# Minibinder design review: YbaB/EbfC family nucleoid-associated protein from Nocardia

Target sequence: MKTMGVSRVAISNPDELNDLVNKTFDQIKAFEDRAHSALLHASTQSFTGTSRDKQVTATVSGDGRMVLGVRLERGFGDLSRPAWALADDIDIACAGIVEAIRDARRQAVSNSIQQLAREFPEAFELLKDLEQ

Starting binder: MKIEYSLTKEEDPKKGIVSFTLQKTVEDDDGKKIEVKVKVKSKKKNEKKAIKILLKIMMVVDLLVLLYFFFGGDDDFFFFLL

Here is the predicted structure of the unmutated complex.
């Protein structure tokens, strides 16, 4: 059973700024709680990705950790081929499944980033500045 | 997930310089651990501004760490972020 961690703030050097520091740590704690709640809400969503050839579609949970479903389109592989060629068809299907799952996870990451950017626009502006 | 902060202030009264160090330690239930340390130096007259900047930087760092662990610490996570 996984539990979200307990947030703890320690102030190791209280001085004449103690009220400002404590107030700011309270704001960070509230900020962290809001961000955690937004991501927890996002984890209840699902996202769909496709392979490059569009033959595989995969759906993952909002945190990208669970594969909820995989769909192979009609015409995937050619079953009229000899049985020894089946190994190649399986390899192609597996590669397509991996591609689709990775694309679905990319969508989940993009959505979570967009949700956090809407909640905390000033923080994301600072992030862009730091990337320079 | 366990998250701990530590803020330390150091002063040099002779030079009128203060230094703030904020350390964050995050450990998930699987034992993955991230330790981040941010240090800001400023003159004493600017210390309130310096600590506000430090804490805003820490908000950004907190978002990145939270996203990293939310998606399972995947090697591809930071690539997609950028």
């Amino acid at each position: 059973m996984k539990t979200m961690g307990v947030s703890r703030v320690a102030i190791s050097n209280p001085d004449e700024l103690n009220d400002l520091v404590n107030k700011t740590f309270d704001q960070i704690k509230a900020f962290e709680d809001r961000a955690h709640s937004a991501l927890l809400h996002a984890s209840t969503q699902s996202f769909t990705g496709t392979s490059r050839d569009k033959q595989v579609t995969a759906t993952v949970s909002g945190d990208g950790r669970m594969v909820l479903g995989v769909r192979l389109e009609r015409g995937f592989g050619d079953l009229s081929r000899p049985a020894w060629a089946l190994a190649d068809d399986i390899d192609i299907a597996c590669a397509g499944i991996v591609e689709a799952i990775r694309d679905a996870r990319r969508q989940a990451v993009s959505n979570s980033i967009q949700q956090l950017a809407r909640e905390f626009p000033e923080a994301f502006e600072l992030l862009k500045d730091l990337e320079q | 997930m366990k998250i701990e902060y530590s803020l330390t202030k150091e002063e040099d009264p002779k030079k009128g310089i203060v230094s703030f160090t904020l350390q964050k330690t995050v450990e998930d239930d699987d034992g993955k651990k991230i330790e981040v340390k941010v240090k800001v130096k400023s003159k004493k007259k600017n210390e309130k501004k310096a600590i506000k900047i430090l804490l805003k930087i820490m908000m950004v760092v907190d978002l990145l760490v939270l996203l990293y662990f939310f998606f399972g610490g995947d090697d591809d996570f930071f690539f997609f972020l950028l």

All structures and outcomes here are computational predictions, and none has been tested experimentally.

## 1. K44P/F70L/F71M

K44P/F70L/F71M is predicted to be affinity-reducing. In the starting binder, loop residue K44 forms a salt bridge with target E16. On the binder's first helix, F70 lies against target L39, S43, G62 and D63, and F71 against target D63, A108, V109 and S112. The variant gives up the charge and both rings and cannot be placed reliably, so no single mutation can be blamed. The starting design remains the incumbent.

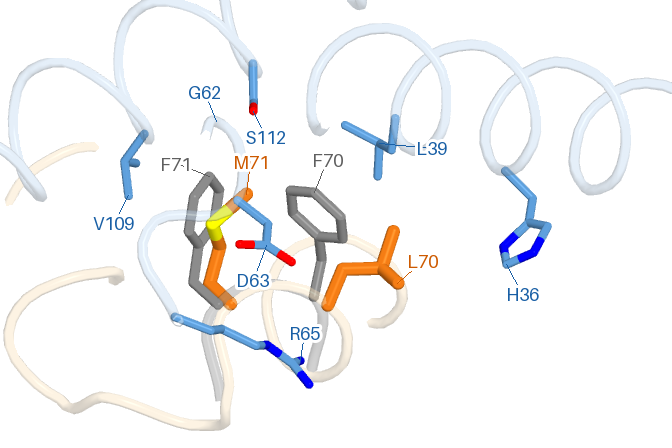
F71M and F70L near target L39, D63, R65, V109 and S112, with old side chains gray, new ones orange and target residues blue. Here and below, any dashes link polar atoms that lie close in one sampled model; the discussion ignores those that don't recur across predictions.

## 2. E4Q/E11K/L82G

For the E4Q/E11K/L82G variant, predicted binding is about the same. In the binder's first strand, Q4 grazes target R8 just as E4 does. E11K removes a like-charge approach to target D15 but finds no lasting partner, and G82 loses the binder terminus's faint contact with target E131. These positions appear peripheral, and the mutations are dropped.

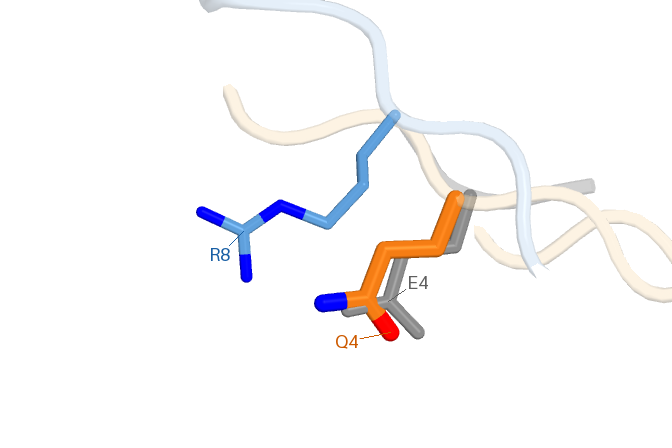
E4Q beside target R8.

## 3. E11K/L67Y/D74W

E11K/L67Y/D74W lowers predicted affinity. In the incumbent, L67 on the first helix rests against target L39 and L116, and loop residue D74 pairs with target R105. The variant has no dependable pose. Since E11K is tolerated in variant 2, crowding by tyrosine or loss of the salt bridge is the likelier cause. The incumbent stays.

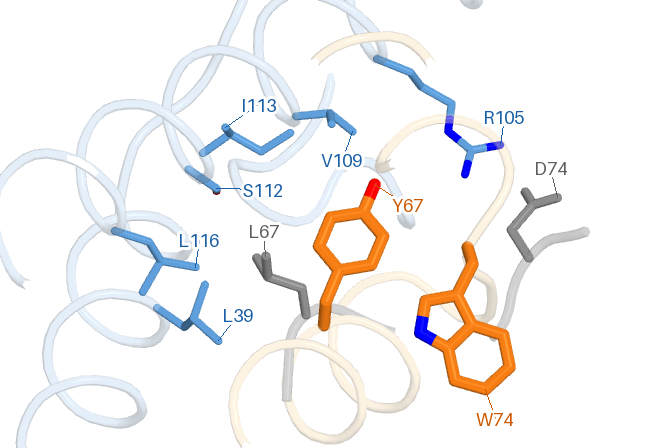
L67Y and D74W among target L39, R105, V109, I113 and L116.

## 4. F71H

Against the target, F71H makes for a better predicted binder. Histidine keeps the phenylalanine's contacts with target D63, A108, V109 and S112. It adds hydrogen bonds to the target's D63 backbone and to S112, plus a backbone-mediated one with target R105. This site is partly polar, so a ring that can both pack and hydrogen-bond plausibly suits it better.

Elsewhere, binder K48 gains a salt bridge with target E16, while binder M1 loses its backbone pairing. F71H becomes the incumbent.

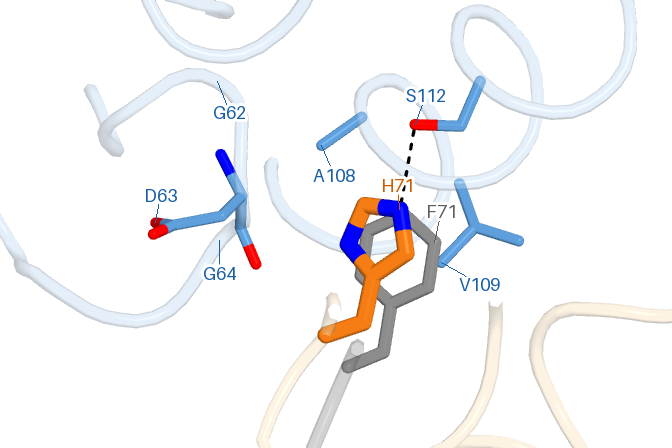
F71H with target G62, D63, G64, A108, V109 and S112.

## 5. F70H

F70H is predicted to be affinity-neutral. The new histidine retains contact with target L39 and D63 and the backbone hydrogen bond with R65. It loses contact with target S43 but hydrogen-bonds to the target's L39 backbone, while binder K48 loses its salt bridge. Gains and losses appear to cancel, and the incumbent keeps F70.

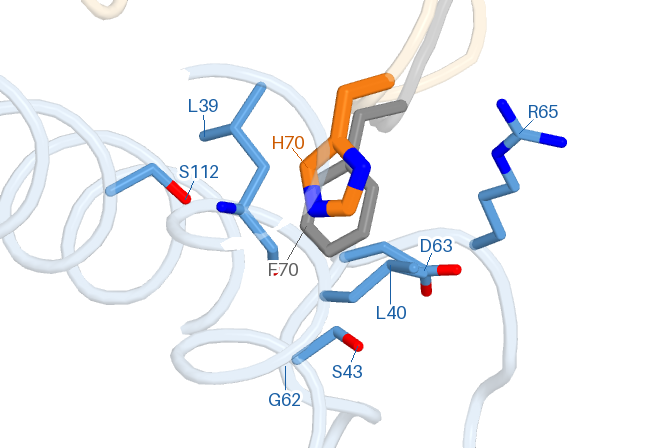
F70H with target L39, S43, D63 and R65.

## 6. Y5L/E47Q/D62K

For the Y5L/E47Q/D62K variant, the interface is predicted to bind worse. In the first strand, L5 touches target V9 and F25 but lacks the tyrosine's contact with I28 and hydrogen bond to E32. On the first helix, E47Q loses only a faint contact with target L17.

Further along that helix, D62K turns a like-charge approach to target E32 into a salt bridge, but binder K24 loses its own bridge to E32. The charge swap may simply displace an existing partner, though its effect is not isolated. The incumbent stays.

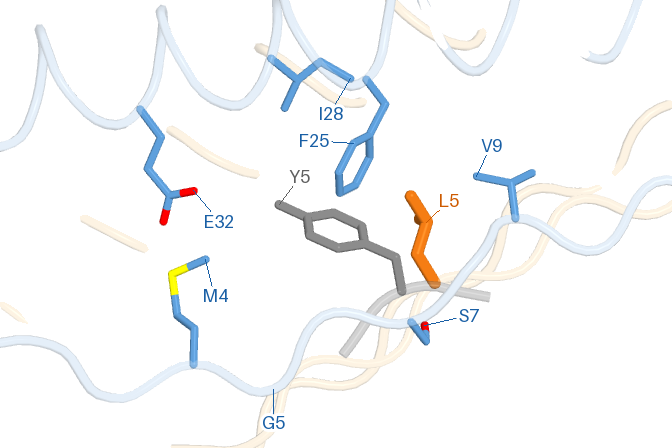
Y5L near target V9, F25, I28 and E32.

## 7. Y5L/F70H/H71F

Y5L/F70H/H71F lowers predicted affinity. Restoring phenylalanine at binder position 71 preserves the packing but removes the hydrogen bonds with target D63, R105 and S112. H70 adds no new bond, and L5 keeps only target F25. Given variants 4 and 5, the reversion is the likeliest cause, although Y5L could contribute. The incumbent keeps H71.

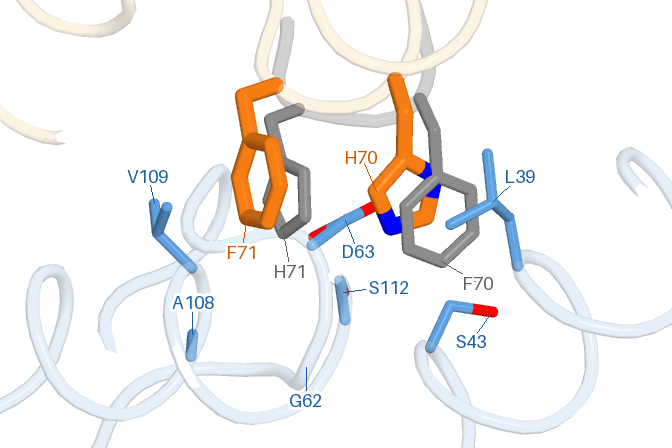
H71F and F70H with target L39, S43, D63, V109 and S112.

## 8. I3F/I57Y/L66Y

Against the target, I3F/I57Y/L66Y makes for a worse predicted binder. F3 in the first strand reaches target E32, and Y57 on the first helix reaches target L130, where the isoleucines make only glancing contacts. Y66, on the same helix, keeps target A35 and L39 but loses H36. Binder Y5 also loses target I28 and its hydrogen bond to E32. The added bulk may disturb neighboring interactions, and the variant is dropped.

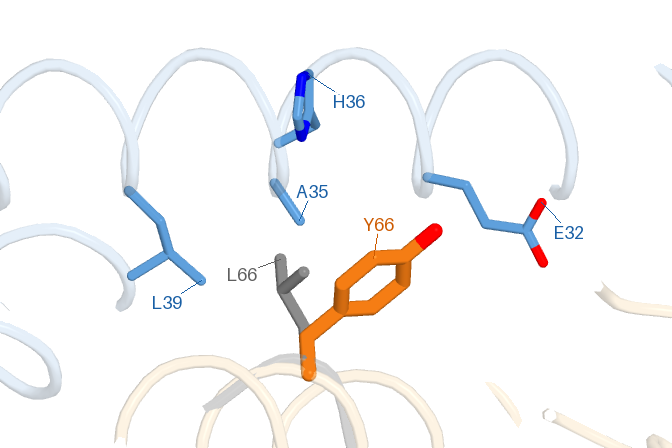
L66Y beside target E32, A35, H36 and L39.

## 9. K24H/V60M/G72D

K24H/V60M/G72D is predicted to be strongly affinity-reducing. In the incumbent, K24 on the second strand pairs with target E32, V60 on the first helix sits against target A123, L126 and L127, and loop residue G72 brushes target R65. The variant yields no trustworthy pose. A lost salt bridge, crowding by methionine and reduced loop flexibility are all possible causes. The incumbent stays.

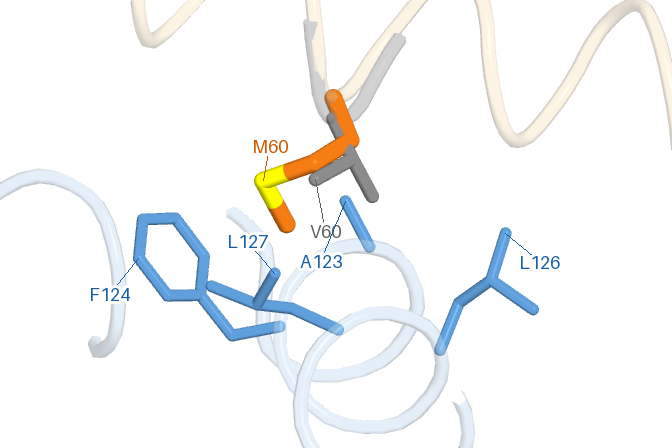
V60M facing target A123, F124, L126 and L127.

## 10. M59Q

For the M59Q variant, predicted binding is essentially unchanged. On the first helix, glutamine keeps the methionine's contact with target F31 and loses the one with Q27. A polar side chain of similar length seems adequate here, but offers no advantage, so M59 is retained.

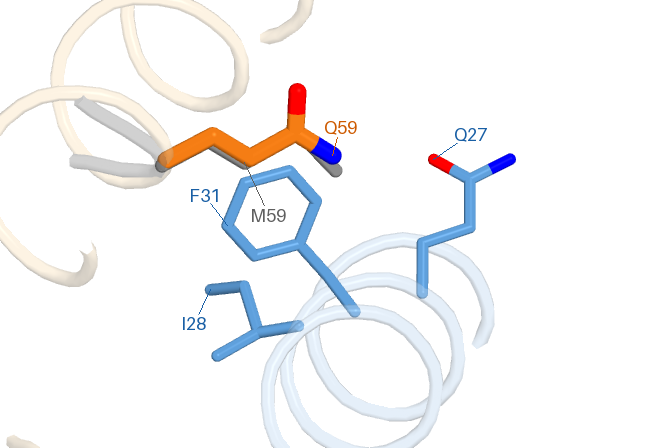
M59Q with target Q27, I28 and F31.

## 11. L55G/V60A/F70H

L55G/V60A/F70H greatly raises predicted affinity. All three positions lie on the first helix. G55 gives up most of the leucine's contact with target T24 and I28, while binder K52 gains target L20 and binder M58 and M59 gain target I28. A60 still meets target A123, L126 and L127 despite its smaller size. H70 keeps target L39, D63 and R65 and now hydrogen-bonds to S43.

Smaller side chains may let the helix settle more closely against the target. F70H alone is neutral in variant 5, suggesting that the gain needs at least one of the size reductions, but neither is isolated. All three mutations join H71 in the new incumbent.

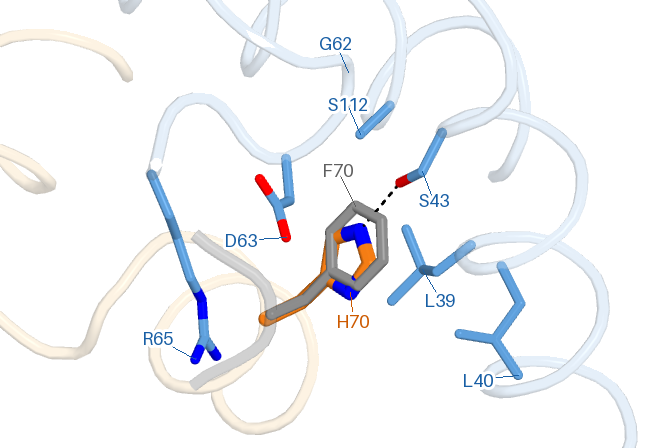
F70H with target L39, L40, S43, D63 and R65.

## 12. I3T/Y5L/G73L

Against the target, I3T/Y5L/G73L is predicted to leave binding about the same. T3 and L5 lose the first strand's backbone pairing with target V6, R8 and A10, although L5 still meets target F25 and I28. Loop residue L73 only skims target R105 and V109.

Binder D74 and D76 lose their salt bridges to the target's arginines, while binder G72 and F77 gain contacts with target R105, and binder L81 with target R106. These may compensate. The incumbent stays.

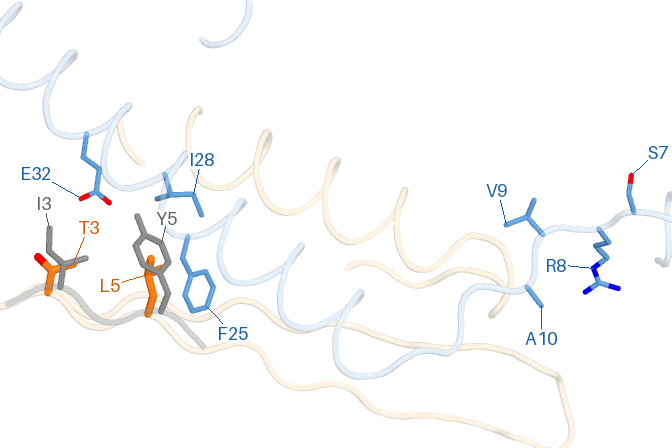
Y5L and I3T near target R8, V9, A10, F25, I28 and E32.

## 13. Y5L

Y5L alone is predicted to be affinity-neutral. Leucine keeps target F25 but loses V9, I28, the hydrogen bond to E32 and the backbone pairing with R8 and A10. The contacts do not explain why this costs so little. The result weakens the case against Y5L in variants 6 and 7, though those use an earlier incumbent. Y5 is retained.

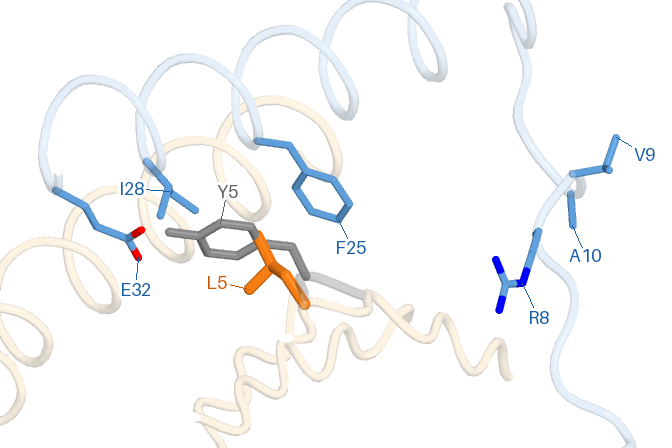
Y5L with target R8, V9, A10, F25, I28 and E32.

## 14. S6D/M59N/D62K

For the S6D/M59N/D62K variant, the interface is predicted to bind far worse. In the first strand, D6 loses the serine's backbone pairing with target A10. N59 still contacts target I28 and F31. As in variant 6, K62 forms a salt bridge with target E32 while binder K24 loses its own. Binder H70 also loses its hydrogen bond to target S43.

The recurrence makes D62K suspect, but aspartate is poorly suited to strands and asparagine to helices, so any of the three could contribute. The incumbent stays.

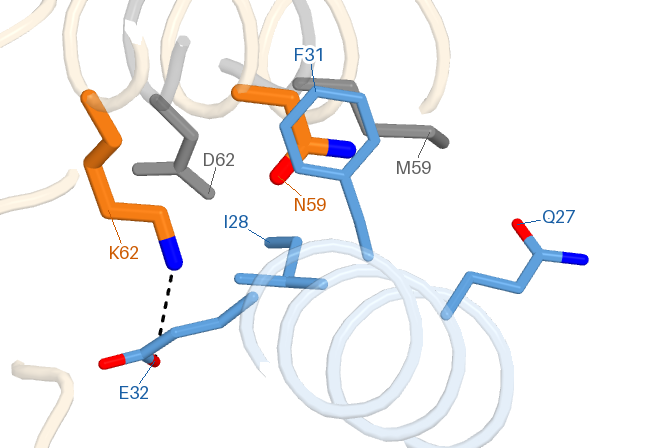
M59N and D62K with target Q27, I28, F31 and E32.

## 15. K24L/A60K/F80W

K24L/A60K/F80W sharply lowers predicted affinity. L24 cannot form the salt bridge with target E32. K60 keeps target L126 but loses A123 and L127, consistent with a long, charged side chain fitting this nonpolar patch poorly. On the second helix, W80 keeps target R105 and V109 but loses R106.

Like variant 9, this one both removes K24 and enlarges position 60, so those effects remain entangled. The variant is dropped.

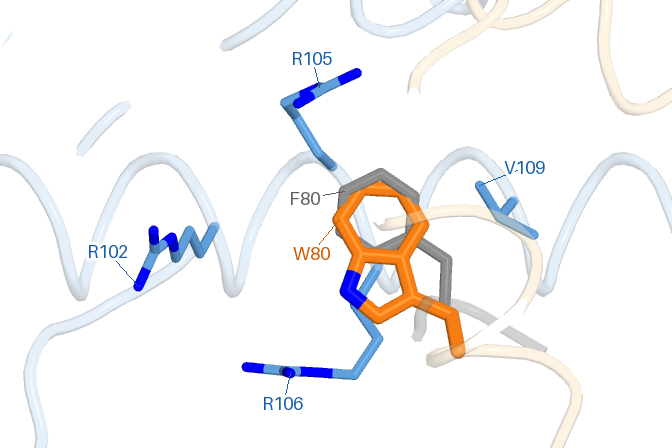
F80W with target R102, R105, R106 and V109.

## 16. L64V

Against the target, L64V makes for an essentially unchanged binder in the prediction. Valine preserves this first-helix position's contact with target L127, so a shorter hydrophobic side chain seems sufficient. Binder H70 loses its hydrogen bond to target S43, suggesting that this bond is not decisive. L64 is retained.

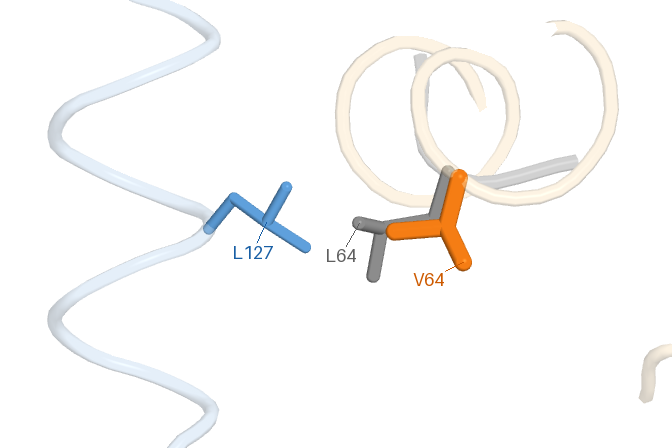
L64V beside target L127.

## 17. L7A

L7A is predicted to be affinity-reducing. From the first strand, leucine reaches target V21 and F25, whereas alanine only brushes F25. Binder K52 also loses target L20. New contacts from binder K9 to target L17 and binder F80 to target R102 do not make up the difference. This hydrophobic patch probably needs the longer side chain, and L7 stays.

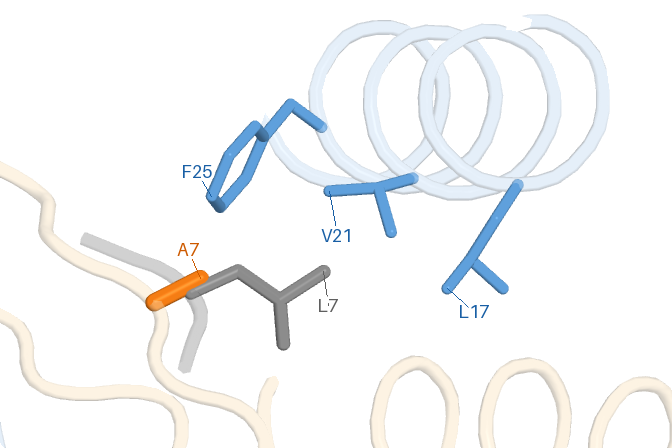
L7A with target L17, V21 and F25.

## 18. M59Q

For M59Q on the current incumbent, predicted binding is again about the same. Glutamine preserves the methionine's contacts with target I28 and F31. As in variant 10, the position appears to tolerate a polar tip. M59 is retained.

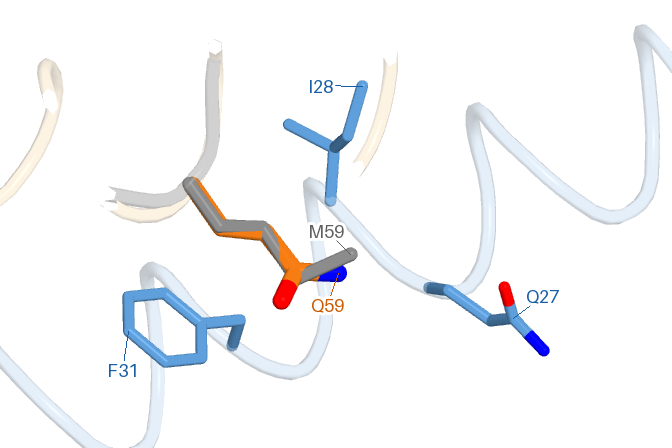
M59Q near target Q27, I28 and F31.

## Final design

The best design is variant 11, which carries L55G/V60A/F70H/F71H relative to the start. It is predicted to bind far better than the starting binder, with a confidently modelled interface.

Final binder: MKIEYSLTKEEDPKKGIVSFTLQKTVEDDDGKKIEVKVKVKSKKKNEKKAIKILGKIMMAVDLLVLLYFHHGGDDDFFFFLL

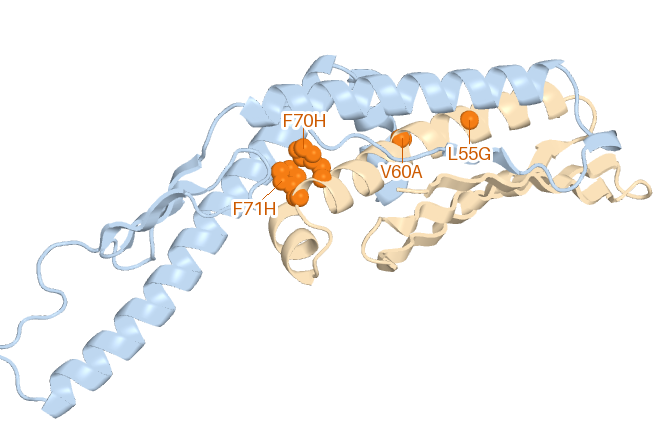
The final complex, with the target pale blue, the binder pale orange and side chains that differ from the start shown as orange spheres.

## What this target wants

The predictions favor a long binder helix with a mostly hydrophobic face. Binder I51, M58, M59, L63, L64 and L67 cover target L20, V21, I28, F31, I113, L116 and L127. Glutamine is tolerated at 59 and valine at 64. Small residues at binder 55 and 60 are favored as a set with H70.

At the helix's end, the clearest preference is histidine at binder 71, which packs while hydrogen-bonding to target D63 and S112. Position 70 accepts histidine or phenylalanine. Beyond it, binder D74 and D76 pair with the target's R102/R105 patch, and binder F77 and F80 cover target V109, though none is tested alone.

The binder's first strand pairs with the target's backbone at V6, R8 and A10. Binder position 7 favors a hydrophobic side chain large enough to reach target V21 and F25, while position 5 can take leucine in place of tyrosine.

The predictions argue against trimming binder L7 or returning H71 to phenylalanine. On evidence from combined mutations only, they also discourage removing binder K24 from target E32, adding a competing lysine at 62, placing long side chains at 60, and putting tyrosine at 66 or 67.